# Nanobody design against an ArsR family regulator

The target is an ArsR family transcriptional regulator from Lachnospiraceae.

Target sequence: MEHIPSVEEMQTVAMAMKHLGDPVRLRIFWILCHHEVCVMELAEMTQMSSPAVSHHLRLLKTANLICSKRNGKEMYYRAYDSELVNFLHHTIEDIAKITCPQK

Starting nanobody, numbered sequentially: QVQLQESGGGLVQAGGSLRLSCAASGNIDSGSTMGWYRQAPGKERELVAGIRKYSGANYADSVKGRFTISRDNAKNTVYLQMNSLKPEDTAVYYCAVEVWVSGPGPYEDDYWGQGTQVTVSS

Backbone model:
């Protein structure tokens, strides 16, 4: 008999999909797959206000899609290093037909 | 709390090889980077190599092609294979964990080993 996953078993995937289902936040996530940046740098790269960037970063962090580190007076962000995030990173590029930049 | 135990340093002739090991105890968030830094007398500490579980390794330009970082996740240990050593590689080598925090919570400081001396004679 084929195992049918429970709703609980789907929760991690659902949270990731929910939080990446916004094009602005998806773009920020992609940038963080390739860059380690603070809010001001990310705001400059995206042409957004710092409060708007901070809002998206909070949502991504709640979903465990990104991580942070304090360096001096600034908080730096990047994509979380997990199998799920690595898969999402490459899937986004495949669907969107984006060439992966070299690190 | 994470504790780092370094080993494998020593004296070697130019052109020779050494392998450094760093065993970590405690829980390390997979979002963190494990790596090696070095500090020569009178110079600032500099990154040599770092490694993450899924996104791989990065190297300082001065060691690319000569040094290789690897990790054994079962032993929670990272290694630095140093080949074609030069006198300018002489330094104290430090194992470090650069702590990156996922989810809500307070930031944490990086963890550092005590260092192991590498001396490359000409």
């Amino acid at each position: 008999m084929e195992h049918i996953p429970s709703v609980e078993e789907m929760q991690t995937v659902a949270m990731a999909m929910k939080h990446l289902g916004d094009p602005v936040r998806l773009r920020i996530f992609w940038i963080l797959c390739h860059h380690e940046v603070c809010v001001m740098e990310l705001a400059e790269m995206t042409q957004m206000s710092s409060p708007a960037v901070s809002h998206h970063l909070r949502l991504l962090k709640t979903a465990n899609l990104i991580c942070s580190k304090r360096n001096g007076k600034e908080m730096y962000y990047r994509a979380y290093d997990s199998e799920l995030v690595n898969f999402l990173h490459h899937t986004i590029e495949d669907i969107a037909k984006i060439t992966c930049p070299q690190k | 709390q994470v504790q780092l135990q370094e080993s494998g340093g020593g004296l070697v002739q130019a052109g020779g090889s050494l392998r450094l090991s760093c065993a970590a105890s405690g829980n390390i968030d997979s979002g963190s980077t494990m790596g090696w830094y070095r500090q020569a007398p009178g110079k600032e500490r500099e990154l040599v190599a770092g490694i993450r579980k899924y996104s791989g390794a990065n190297y300082a330009d001065s060691v690319k092609g000569r040094f290789t970082i690897s990790r054994d996740n079962a032993k929670n240990t990272v290694y630095l294979q140093m080949n074609s050593l030069k006198p300018e590689d002489t330094a104290v080598y430090y194992c470090a964990v650069e702590v990156w925090v996922s989810g809500p919570g307070p930031y944490e400081d990086d963890y550092w080993g005590q260092g192991t001396q590498v001396t490359v004679s000409s």

All structures and binding effects described here were computed, not measured.

## S30->L/S102->T

The first candidate, S30->L/S102->T, scored level with the starting design, which remained the current lead. In CDR1, leucine gave up the serine's hydrogen bonds to target Y80 and the D81 backbone. In CDR3, threonine kept the contact with target Y80, reached C67, and hydrogen-bonded to N64 and the I66 backbone. Loss and gain may have cancelled.

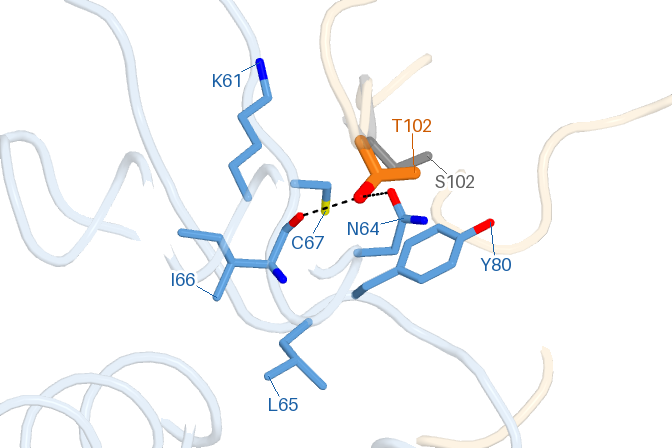
S102->T near target N64, I66, C67 and Y80, with the old side chain gray, the new one orange and target residues blue. The close-ups each come from a single predicted structure, whose polar contacts are dashed; a bond that most other predictions lack is treated as absent in the text.

## S102->I

The modelled interface improved with S102->I, and this candidate became the current lead. Serine had rested against target Y80 alone, while isoleucine also reached N64. A branched hydrocarbon probably covered this patch beside the aromatic ring better than a small hydroxyl group.

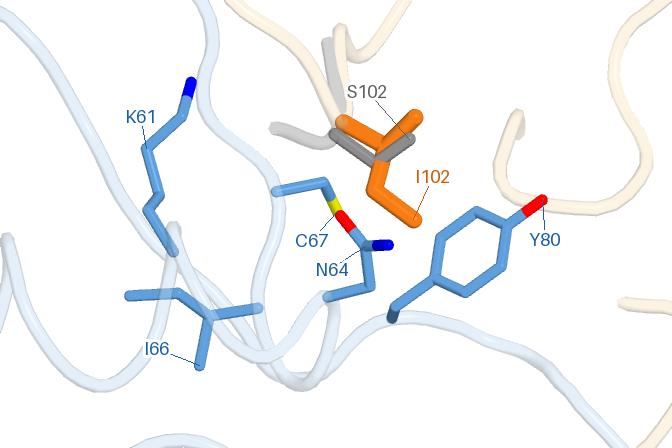
S102->I beside target N64, C67 and Y80.

## R52->L/S55->R

R52->L/S55->R, in CDR2, was predicted to boost binding, and both mutations were carried forward. Binder R52 had formed a salt bridge with target E36 but also lay near the like charge of R78. Leucine shed both interactions while staying against R78 and D81.

At position 55, arginine lost the serine's side-chain hydrogen bond to target D81, kept the backbone one, and reached the backbone of L32 and C33. Binder T33 also gained a hydrogen bond to target R78. Relieved repulsion and longer reach were both plausible contributors.

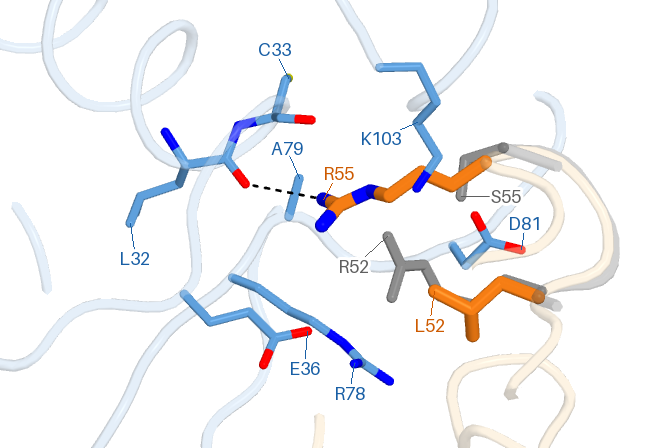
R52->L/S55->R among target L32, C33, E36, R78 and D81.

## L52->H/A57->Q

The candidate carrying L52->H/A57->Q scored far below the current lead. Histidine only grazed target R78 and D81, where leucine had nestled, and binder position 57 had no lasting contact either way. Poorer packing at 52 was the more visible explanation, although neither mutation was tested alone.

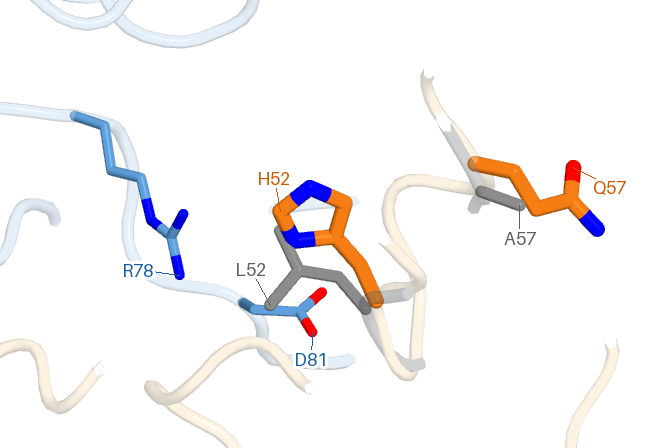
L52->H/A57->Q with target R78 and D81.

## W100->Y/I102->Y

With W100->Y/I102->Y, the modelled interface deteriorated sharply. Binder W100 had spread across target E36, C67, S68, K69, Y76, Y77 and R78. Tyrosine added hydrogen bonds to E36 and R78 but lost Y76 and Y77, suggesting that polar bonds could not replace broad coverage. Binder Y102 touched target N64 and Y80 just as isoleucine had, so its contacts revealed little.

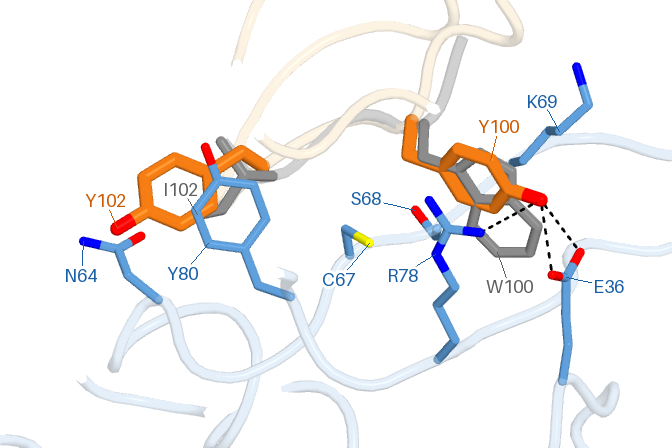
W100->Y/I102->Y near target E36, N64, C67, K69, R78 and Y80.

## I102->G

The predicted effect of I102->G was negative. Without a side chain, the position merely brushed target N64, Y80 and their neighbours, and binder R55 lost its bond to the target L32 backbone. Glycine probably left the patch uncovered and may also have loosened the loop.

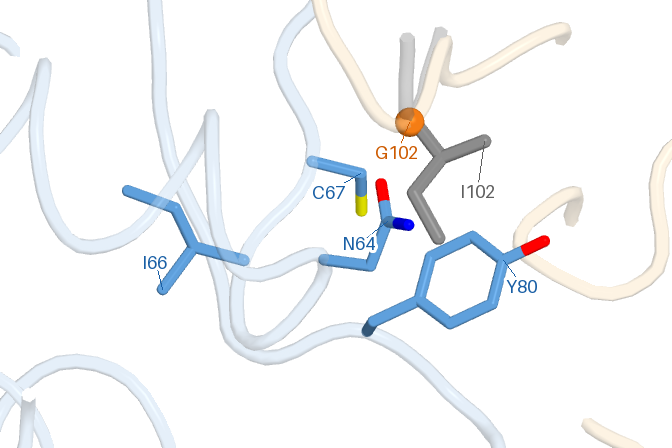
I102->G beside target N64, I66, C67 and Y80.

## W100->Y

On its own, W100->Y scored below the current lead. Tyrosine hydrogen-bonded to target E36 but again failed to reach Y76 and Y77, which pointed to the value of tryptophan's larger ring system. The drop was smaller than for W100->Y/I102->Y, implying that tyrosine at 102 had carried a further cost.

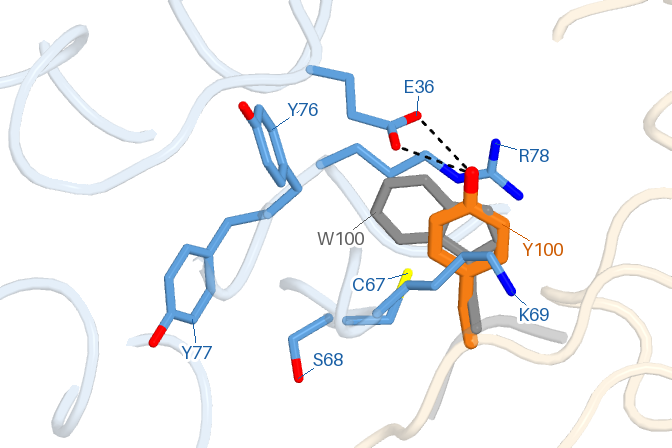
W100->Y facing target E36, C67, K69, Y76, Y77 and R78.

## W100->F

W100->F was predicted to diminish binding. Phenylalanine also missed target Y76 and Y77. Elsewhere, binder Y107 gained a hydrogen bond to target S68, and binder D29 lost its packing against Y80. Since a single ring fell short with or without a hydroxyl, ring size seemed to matter more than polarity.

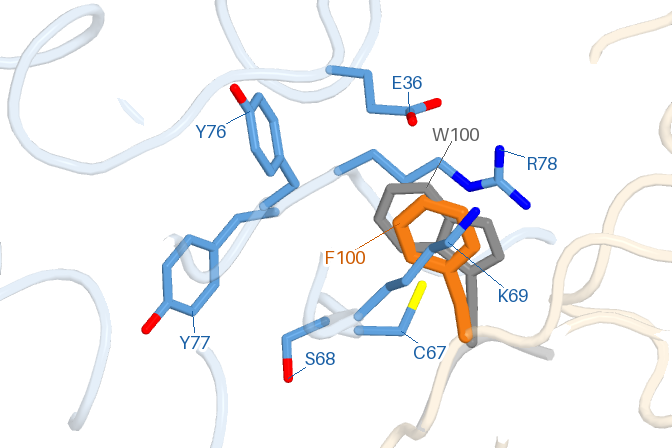
W100->F facing target E36, C67, K69, Y76, Y77 and R78.

## R55->K

R55->K left the score essentially unchanged, and arginine was retained. Lysine lost the hydrogen bond to the target L32 backbone but kept those to the C33 backbone and D81. Target L32 and C33 lie in a helix, and either long, positive side chain could apparently donate to a backbone carbonyl there.

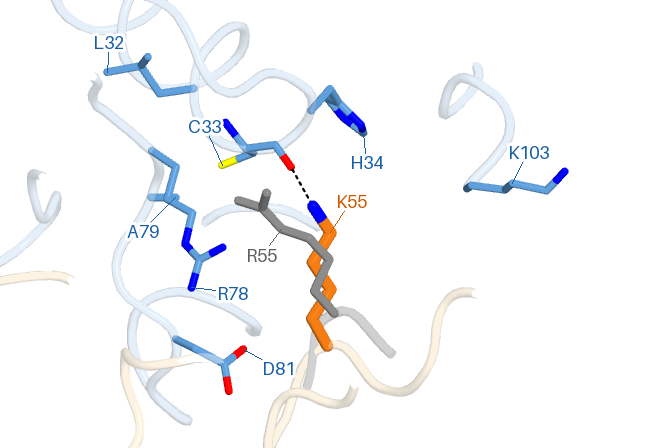
R55->K near target L32, C33 and D81.

## G31->K/Y107->Q

The modelled interface deteriorated with G31->K/Y107->Q. Binder G31 had hydrogen-bonded through its backbone to target R78, whereas lysine made no lasting contact. Binder D29 also let go of target Y80, and binder R55 of L32.

Glutamine at 107 kept the tyrosine's contacts with target R70 and M75 and added hydrogen bonds to S68 and the R70 backbone. The visible losses thus clustered around CDR1, where lysine may have disturbed the loop, but the pair could not be separated.

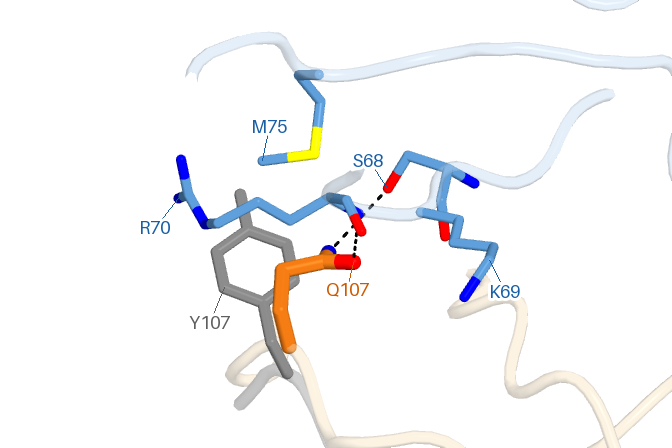
Y107->Q beside target S68, K69, R70 and M75.

## S30->K/W100->E

For S30->K/W100->E the predicted effect was strongly negative, and the nanobody could no longer be placed reliably on the target. Binder S30 had been only lightly engaged with target Y80 and D81 in the current lead. Glutamate at 100 removed the broad aromatic surface and would have put a negative charge near target E36. That was the likelier cause, though no new contacts could be read to support it.

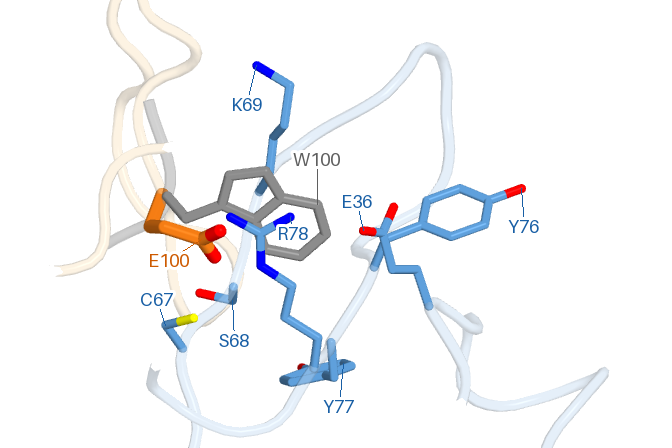
W100->E laid onto the current lead's pose, near target E36, K69, Y76, Y77 and R78.

## I102->S

Restoring the original serine with I102->S was predicted to diminish binding. The residue again touched only target Y80, and binder R55 shifted a hydrogen bond from the backbone of target L32 to that of A79. Isoleucine's advantage therefore held with the altered CDR2 in place.

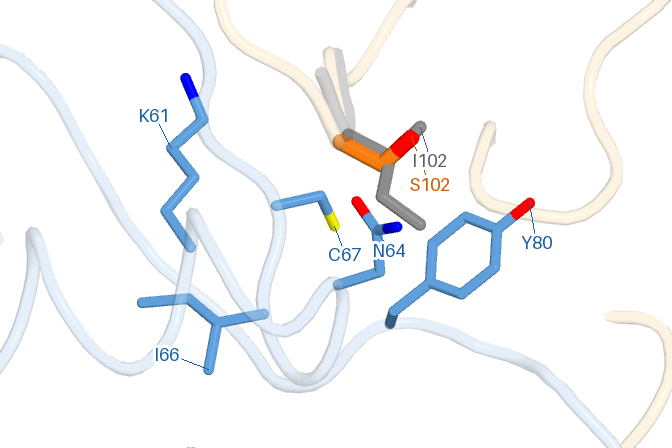
I102->S beside target N64, C67 and Y80.

## R55->L

R55->L scored below the current lead. Leucine kept the backbone bond to target D81 and settled against A79, D81, V85 and N86, but its side chain could not hydrogen-bond to L32 or C33. Binder D29 also lost hold of target Y80. Together with the lysine result, this suggested a preference for a long, positive hydrogen-bond donor.

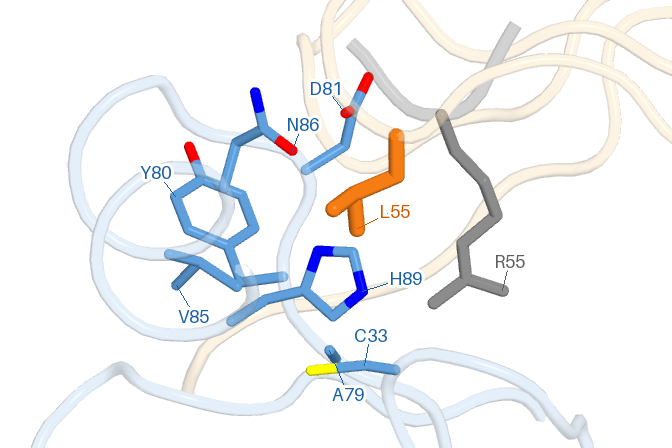
R55->L among target C33, A79, D81, V85 and N86.

## S32->Y/G105->K

The predicted effect of S32->Y/G105->K was positive, and both mutations entered the current lead. Binder position 32 only skimmed target R78 before and after, and position 105 had no lasting contact in either form. Binder I102 exchanged target N64 for C67. These contacts did not explain the gain, and neither mutation could be credited alone.

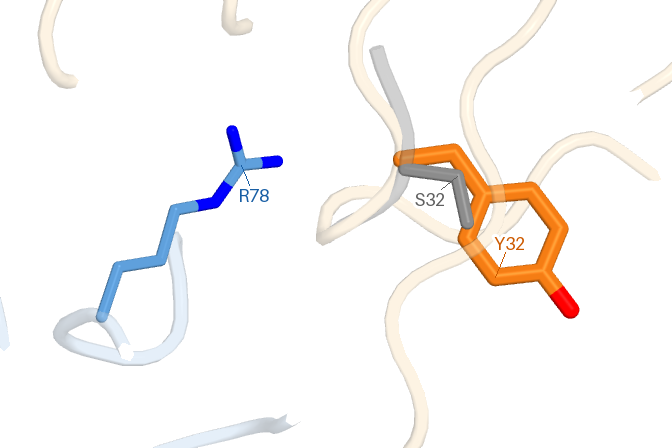
S32->Y near target R78.

## P104->D

P104->D was predicted to leave binding about the same and was not kept. Neither proline nor aspartate engaged the target consistently, which probably explained why this CDR3 position tolerated a new charge.

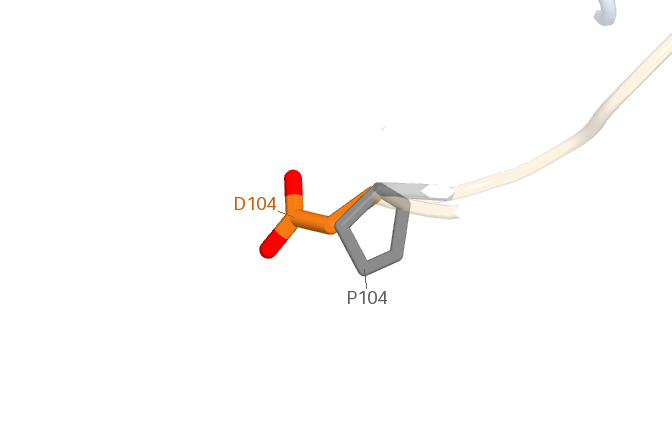
P104->D, with no target residue close enough to be drawn.

## V101->I

The modelled interface held steady with V101->I, so valine stayed. Both residues made the same backbone-to-backbone hydrogen bond with target S68, in a strand, and such a bond need not depend on an extra side-chain carbon. Binder I102 moved from target C67 back to N64 without evident benefit.

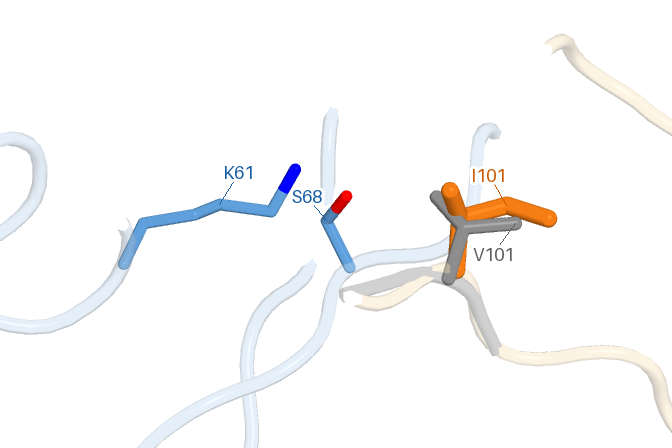
V101->I near target K61 and S68.

## G103->K

G103->K scored below the current lead. The glycine backbone had hydrogen-bonded to target K61, whereas lysine lost that bond and only grazed N64. Binder I102 also slipped off target C67, and new backbone bonds from binder V99 and V101 did not make up the difference. A bulky, positive side chain probably hindered the loop's close approach to K61.

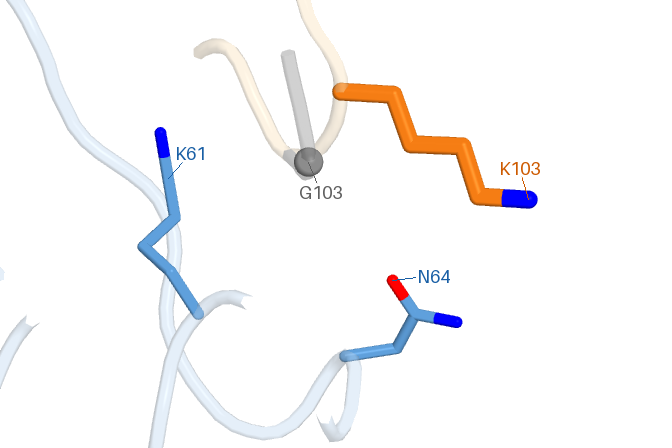
G103->K near target K61 and N64.

## The final design

The best design overall carried S32->Y/R52->L/S55->R/S102->I/G105->K. It scored far above the start, and its interface was predicted with confidence.

Final nanobody: QVQLQESGGGLVQAGGSLRLSCAASGNIDSGYTMGWYRQAPGKERELVAGILKYRGANYADSVKGRFTISRDNAKNTVYLQMNSLKPEDTAVYYCAVEVWVIGPKPYEDDYWGQGTQVTVSS

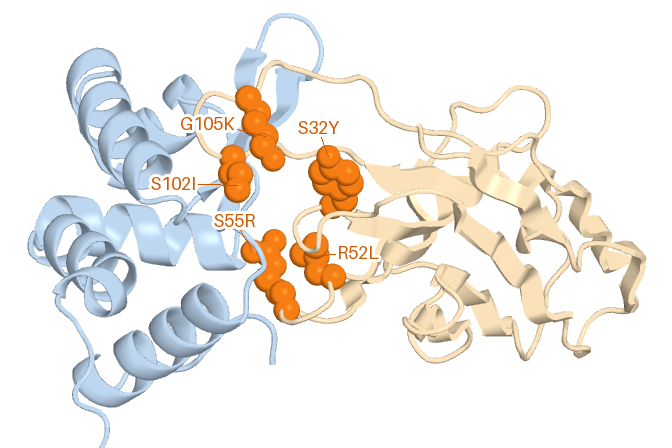
The final complex, with the target pale blue, the binder pale orange and side chains that differ from the start as orange spheres.

## What this target wants from a binder

In CDR3, the predictions favored tryptophan at binder position 100, spanning target E36, C67 to K69 and Y76 to R78. Beside target Y80, they favored a medium-sized hydrophobic residue, isoleucine, at 102. Position 101 bonded to target S68 through its backbone and accepted valine or isoleucine, while glycine was preferred at 103, next to target K61.

In CDR2, the favored combination was leucine at 52, against target R78 and D81, with arginine or lysine at 55 reaching the target backbone around C33. The backbone of binder residues 53 to 55 held target D81. Other contacts in the final model joined binder D29 to target Y80, binder G31 and T33 to R78, binder Y107 to R70, and binder D110 to K69 through a salt bridge. Binder Y32 and K105 were favored as a pair, for unclear reasons.

The predictions argued against smaller rings at binder position 100, glycine or serine at 102, leucine at 55 and lysine at 103. Glutamate at 100, tyrosine at 102, histidine at 52 and lysine at 31 also looked unfavorable, though each was seen only alongside another mutation.